A minibinder against RNA polymerase subunit epsilon

Our starting design is a 76-residue, three-helix minibinder that lies across the strands and neighbouring helices of DNA-directed RNA polymerase subunit epsilon from Bacillales. Every structure and binding effect here comes from computation, not measurement.

Target: MIFKVLYQPNYDEMPVREKTETLFIEAETEQDVRKKLAEDHLNIEYVQRLSDAHLEYEQKSEDFKVEKR

Starting design: SERRRETMRRLARLFERLKDLLIELARDTGNSELNERASDVAVKIFMVGVKGGISPKAINEEQDSRQKATLEAARQ

In silico complex, binder last:
Amino acid sequence: MIFKVLYQPNYDEMPVREKTETLFIEAETEQDVRKKLAEDHLNIEYVQRLSDAHLEYEQKSEDFKVEKR
Amino acid sequence: SERRRETMRRLARLFERLKDLLIELARDTGNSELNERASDVAVKIFMVGVKGGISPKAINEEQDSRQKATLEAARQ
Repeated sequence: MIFKVLYQPNYDEMPVREKTETLFIEAETEQDVRKKLAEDHLNIEYVQRLSDAHLEYEQKSEDFKVEKR
Repeated sequence: SERRRETMRRLARLFERLKDLLIELARDTGNSELNERASDVAVKIFMVGVKGGISPKAINEEQDSRQKATLEAARQ
């Protein structure tokens, strides 16, 4: 099951550089996503489960990449 | 029919507002249940938006833009 994760990289950064970024990861649950990313030191703000229809669209992007953990 | 499509587009807009609130509350409270409810609503937005004649590309771009804007505003 693929999840879209909205996060801030490096949550000790200066406030002016804070913006929300996106990654995709395969996991079983939202909690599994958070566990797999624990060592990345990300401020995870929202974890979205992708339906098959949404995933199919995301896969069309040249930049689409599923992170491995 | 165009009337049905318009009704679907209005419904999609209502779901978008609901999702915005759920995301904000989930972030503010750390509540995993609210995070899951927001994901459920995101699925409905796709389904209803397509029935309303909105392209999957436009639906995805709008949801992405709204999600980022909501989270960034919550930081202020």

All three binder helices gather around target Y46. The second also runs along target V47 to R49, while the third reaches target Y57, K4, L6 and E45. Each mutant alters the incumbent, the best binder so far.

What's the predicted binding outcome of K19R/K57F/L71V? A large reduction. In the incumbent, K19 rests on target Y46, K57 on target Y57, and L71 on target L6 and E45. Valine may be too short for those last contacts, but the mutant cannot be placed reliably, and no single mutation can be blamed.

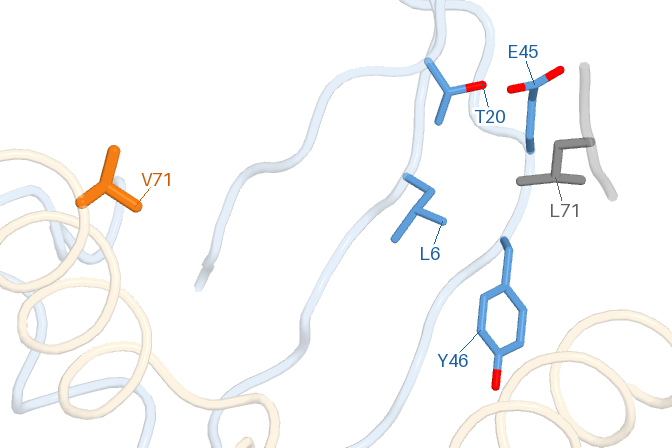
L71V overlaid on the incumbent's pose, with the old side chain gray, the new one orange, and target L6, T20, E45 and Y46 blue. Throughout, dashed lines are the polar contacts of just the one model drawn; only those that persist from model to model count as bonds in the text.

What's A38Q likely to do to binding? It is predicted to diminish it sharply. This second-helix alanine sits against target Y46, and with glutamine no dependable pose emerges. The space probably suits only a small side chain.

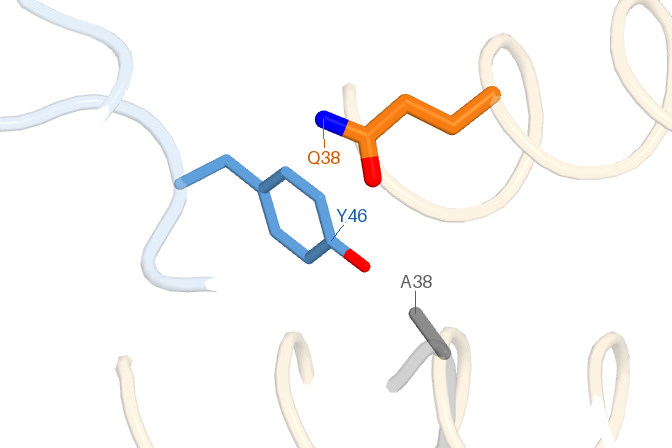
A38Q on the incumbent's pose, beside target Y46.

After K19F/N35H/R75E, does the binder hold the target more or less avidly? Far less, by prediction, and its placement is uncertain. Binder K19 and N35 flank target Y46, N35 hydrogen-bonds to the target's V47 backbone, and R75 forms a salt bridge with target E45. Reversing that charge could cause repulsion, though all three mutations may contribute.

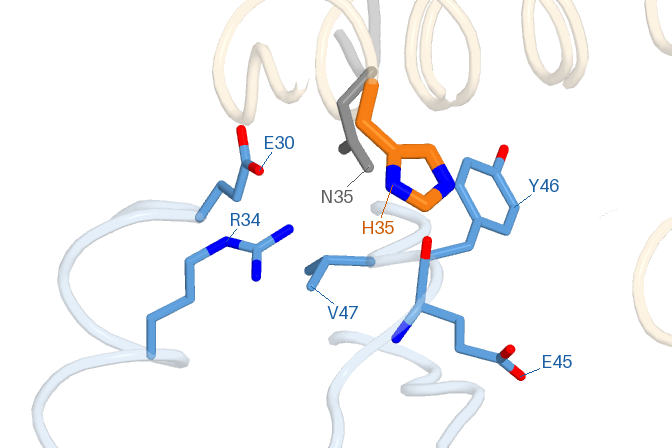
N35H on the incumbent's pose, near target E30, Y46 and V47.

Compare D64P with the incumbent: which is predicted to bind more tightly? The incumbent. D64, in the third helix, pairs with target K4. The mutant's pose is unresolved, but proline removes the charge and probably distorts the helix.

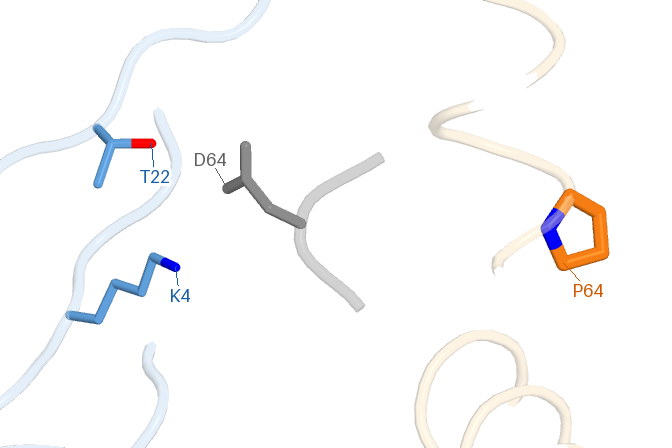
D64P on the incumbent's pose, near target K4 and T22.

What's the computed outcome of F46G? A steep reduction in binding, with no trustworthy pose. Binder F46 leans on target H54 from the second helix. Glycine gives up that ring and may also loosen the helix.

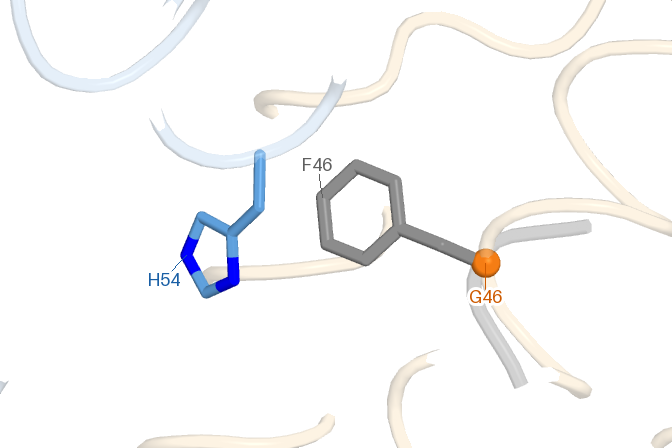
F46G on the incumbent's pose, beside target H54.

What's V41A expected to do to binding? Likely enhance it, so V41A is carried forward. Neither valine nor alanine keeps a steady target contact at this second-helix position, so the contacts don't explain the gain. Alanine's greater liking for helices is one possibility.

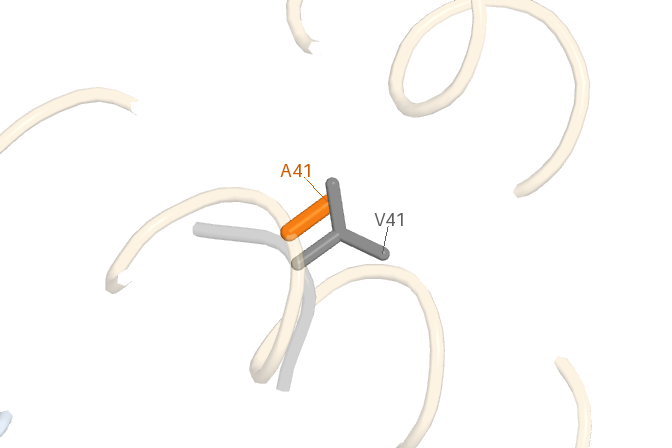
V41A, with no target residue near enough to draw.

After A42S/D64H/R75W, is modelled binding more or less avid? Much less, and no clear pose remains. In the incumbent, A42 grazes target Q48, D64 pairs with target K4, and R75 bonds to target E45, T20 and the E18 backbone. Giving up both salt bridges is a plausible cause.

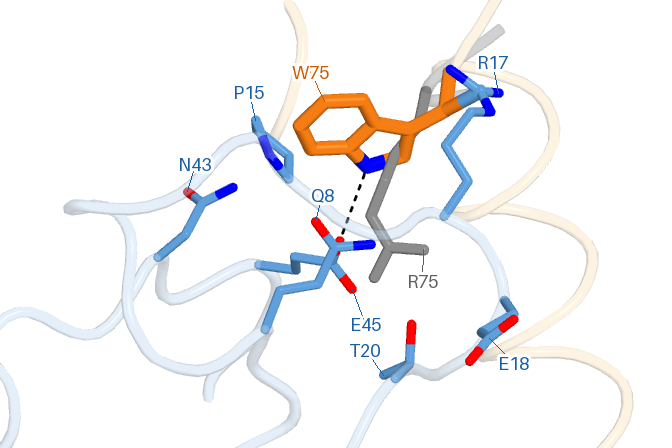
R75W among target Q8, E18, T20 and E45.

Which should bind more tightly, I23M/K57I/D64A or the incumbent? The incumbent, by a wide predicted margin. Its I23 meets target Y46 and its K57 meets target Y57, while alanine cannot replace D64's bridge to target K4. Without a reliable mutant pose, we cannot say what else is lost.

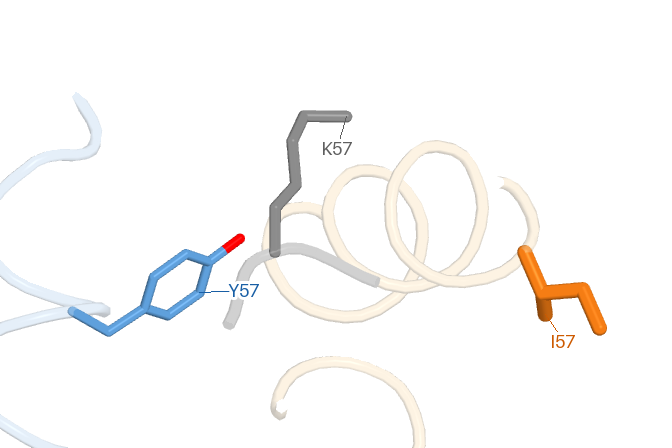
K57I on the incumbent's pose, beside target Y57.

What's the modelled outcome of K19R/R27E/E36V? A large drop in binding, leaving the pose in doubt. Binder K19 only brushes target Q48, but R27 pairs with target E45 and E36 with target R49. Reversing one charge and erasing another may spoil the electrostatic match.

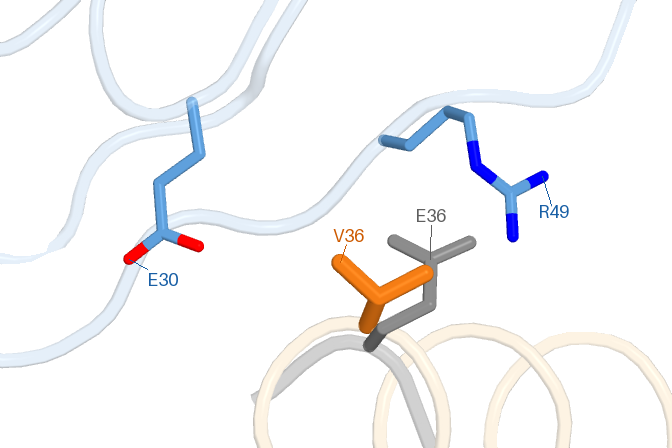
E36V on the incumbent's pose, near target E30 and R49.

What's L71H likely to do to binding? Diminish it greatly, the prediction says, with no convincing placement. Leucine lies against target L6 and E45 from the third helix. This lone mutation suggests that the patch prefers an aliphatic side chain to a polar ring.

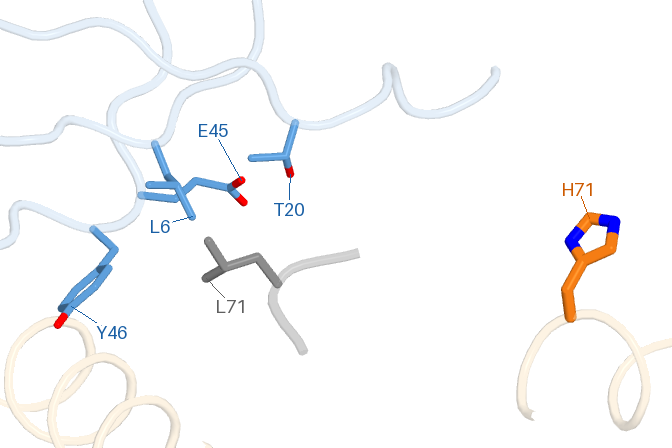
L71H on the incumbent's pose, near target L6, E45 and Y46.

After S39D/Q67D/R75K, does the binder bind more or less avidly? Far less, as computed, and its position is unsettled. The original residues all make hydrogen bonds: S39 to the target's R49 backbone, Q67 to target Q48, and R75 to target T20 and E18. Aspartate is shorter than glutamine, and lysine has fewer bonding groups than arginine, so this network may fray.

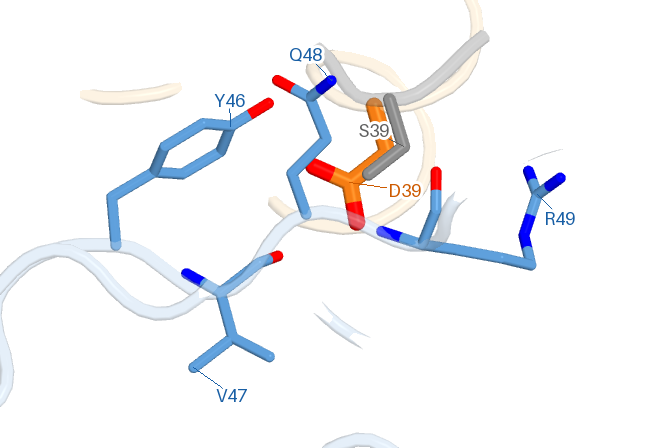
S39D on the incumbent's pose, along target Y46 to R49.

Compare I23W/K68H/L71R with the incumbent: which has the tighter predicted binding? The incumbent, by far. Its I23 touches target Y46, K68 target T20, and L71 target L6 and E45. The mutant has no credible pose, and extra bulk or a charge beside target L6 could be responsible.

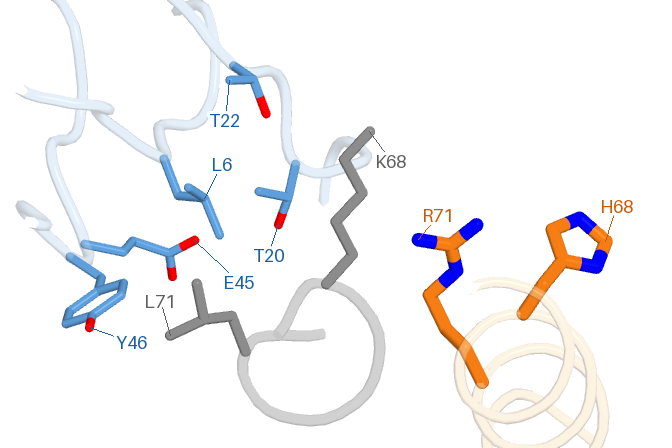
L71R and K68H on the incumbent's pose, near target L6, T20, T22 and E45.

What's the predicted binding outcome of Q63L? An improvement, and it joins V41A in the incumbent. The third-helix glutamine has no lasting target contact, and leucine only skims target H54. Elsewhere, binder L22 and L25 replace I23 and N35 against target Y46, the A38 backbone gains a hydrogen bond to that tyrosine, and R27 loses its bridge to target E45. The benefit may come from this resettling.

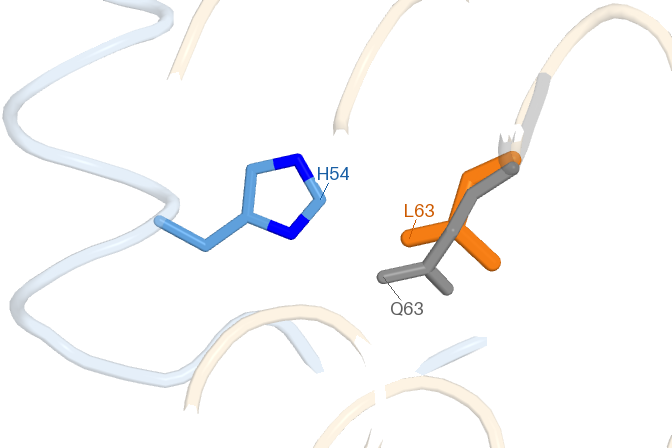
Q63L beside target H54.

What's A38W expected to do to binding? Likely diminish it severely. Tryptophan contacts target Y46 and Q48, but the backbone hydrogen bond to Y46 disappears. Binder K68 also loses its bond to target T22, and E72 its contact with target K19. As with glutamine here, bulk probably disturbs a close fit.

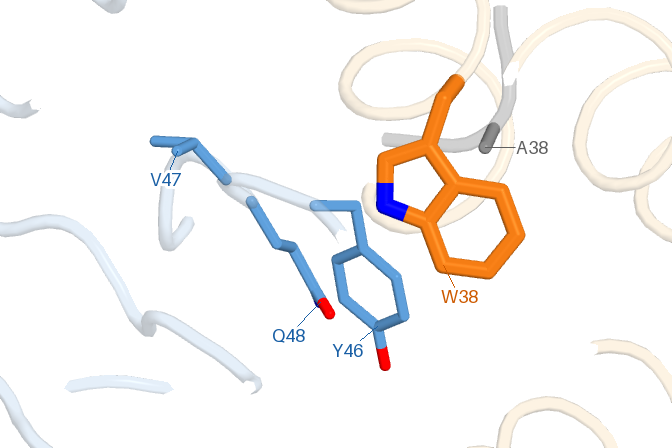
A38W against target Y46, V47 and Q48.

After M47D/E61D/Q67E, is binding more or less avid? More avid, by prediction, so all three are kept. E67 turns glutamine's hydrogen bond with target K4 into a salt bridge, retains the bond to target Q48 and adds one to target Y46. Binder D47 just reaches target S51, where methionine has no steady contact, and position 61 has none before or after. Binder L71 gains contact with target Y46, while E36 loses its bridge to target R49. Q67E offers a tempting explanation, but no mutant isolates it.

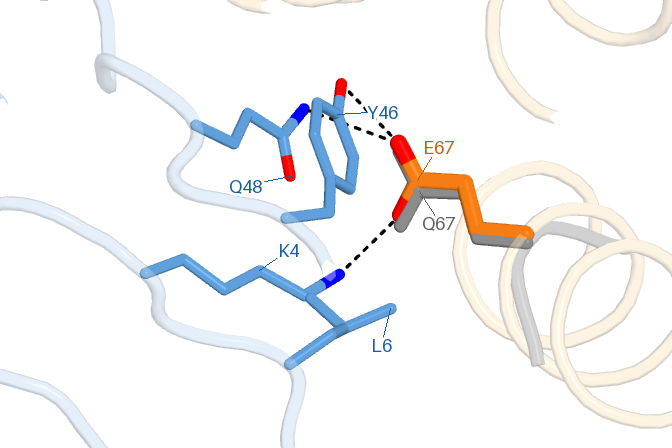
Q67E among target K4, L6, Y46 and Q48.

Compare I54V with the incumbent: which is computed to bind more tightly? Neither; they look equivalent, and the incumbent stays. This binder loop position has no stable target contact with either side chain, so trimming it presumably matters little.

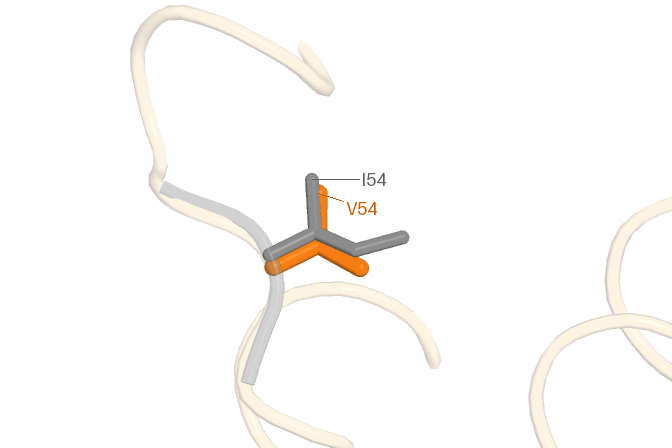
I54V, with no target residue within drawing distance.

What's the computed outcome of S39D alone? A reduction in binding. Aspartate keeps serine's hydrogen bond to the target's R49 backbone, adds a salt bridge to that arginine and presses against it and target Q48. However, binder N60 loses its bond to target E58, E67 its bond to target Y46, and L71 its contact with that tyrosine. A local gain on the second helix seems to cost more along the third.

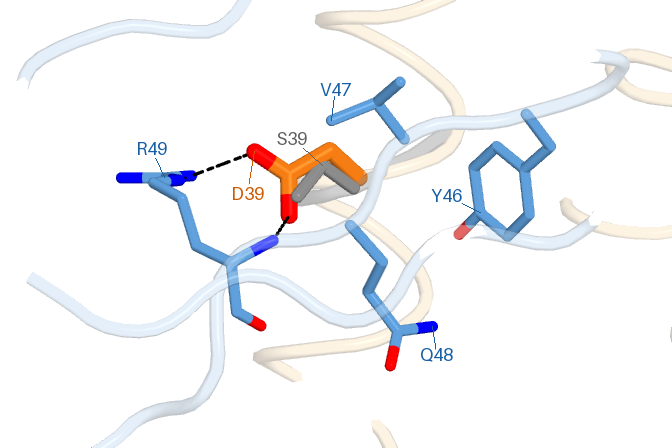
S39D beside target Y46, V47, Q48 and R49.

The best design overall carries V41A/M47D/E61D/Q63L/Q67E. It is predicted to bind far better than the start, with a confidently modelled interface.

Final design: SERRRETMRRLARLFERLKDLLIELARDTGNSELNERASDAAVKIFDVGVKGGISPKAINDELDSREKATLEAARQ

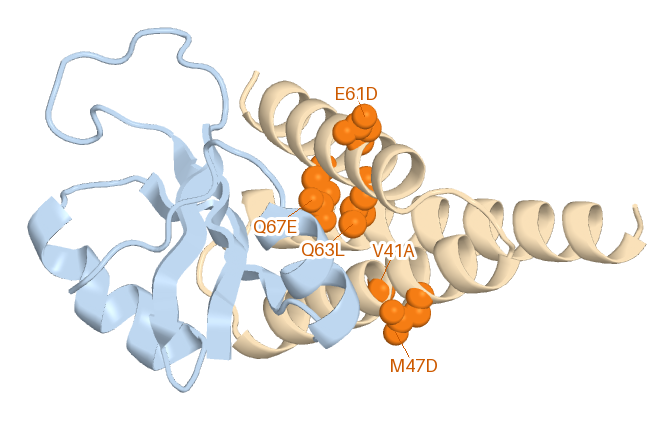
The final complex, with the target pale blue, the binder pale orange and side chains that differ from the start as orange spheres.

So what does this target want? The predictions favor surrounding its Y46 with binder leucines at 22, 25 and 71, a small alanine at 38 and a hydrogen-bonding glutamate at 67. They favor acidic residues at 64 and 67 facing target K4, phenylalanine at 46 against target H54, and serine over aspartate at 39. Arginine at 75, facing target E45 and T20, also looks worth keeping, though the evidence for 67 and 75 comes only from combined mutations, and that for 22 and 25 only from contacts.

Away from the main contacts, the predictions favor alanine at 41 and leucine at 63. They argue against bulk at 38, a polar ring at 71, glycine or proline in place of helical contact residues, and a new salt bridge that comes at the expense of contacts elsewhere.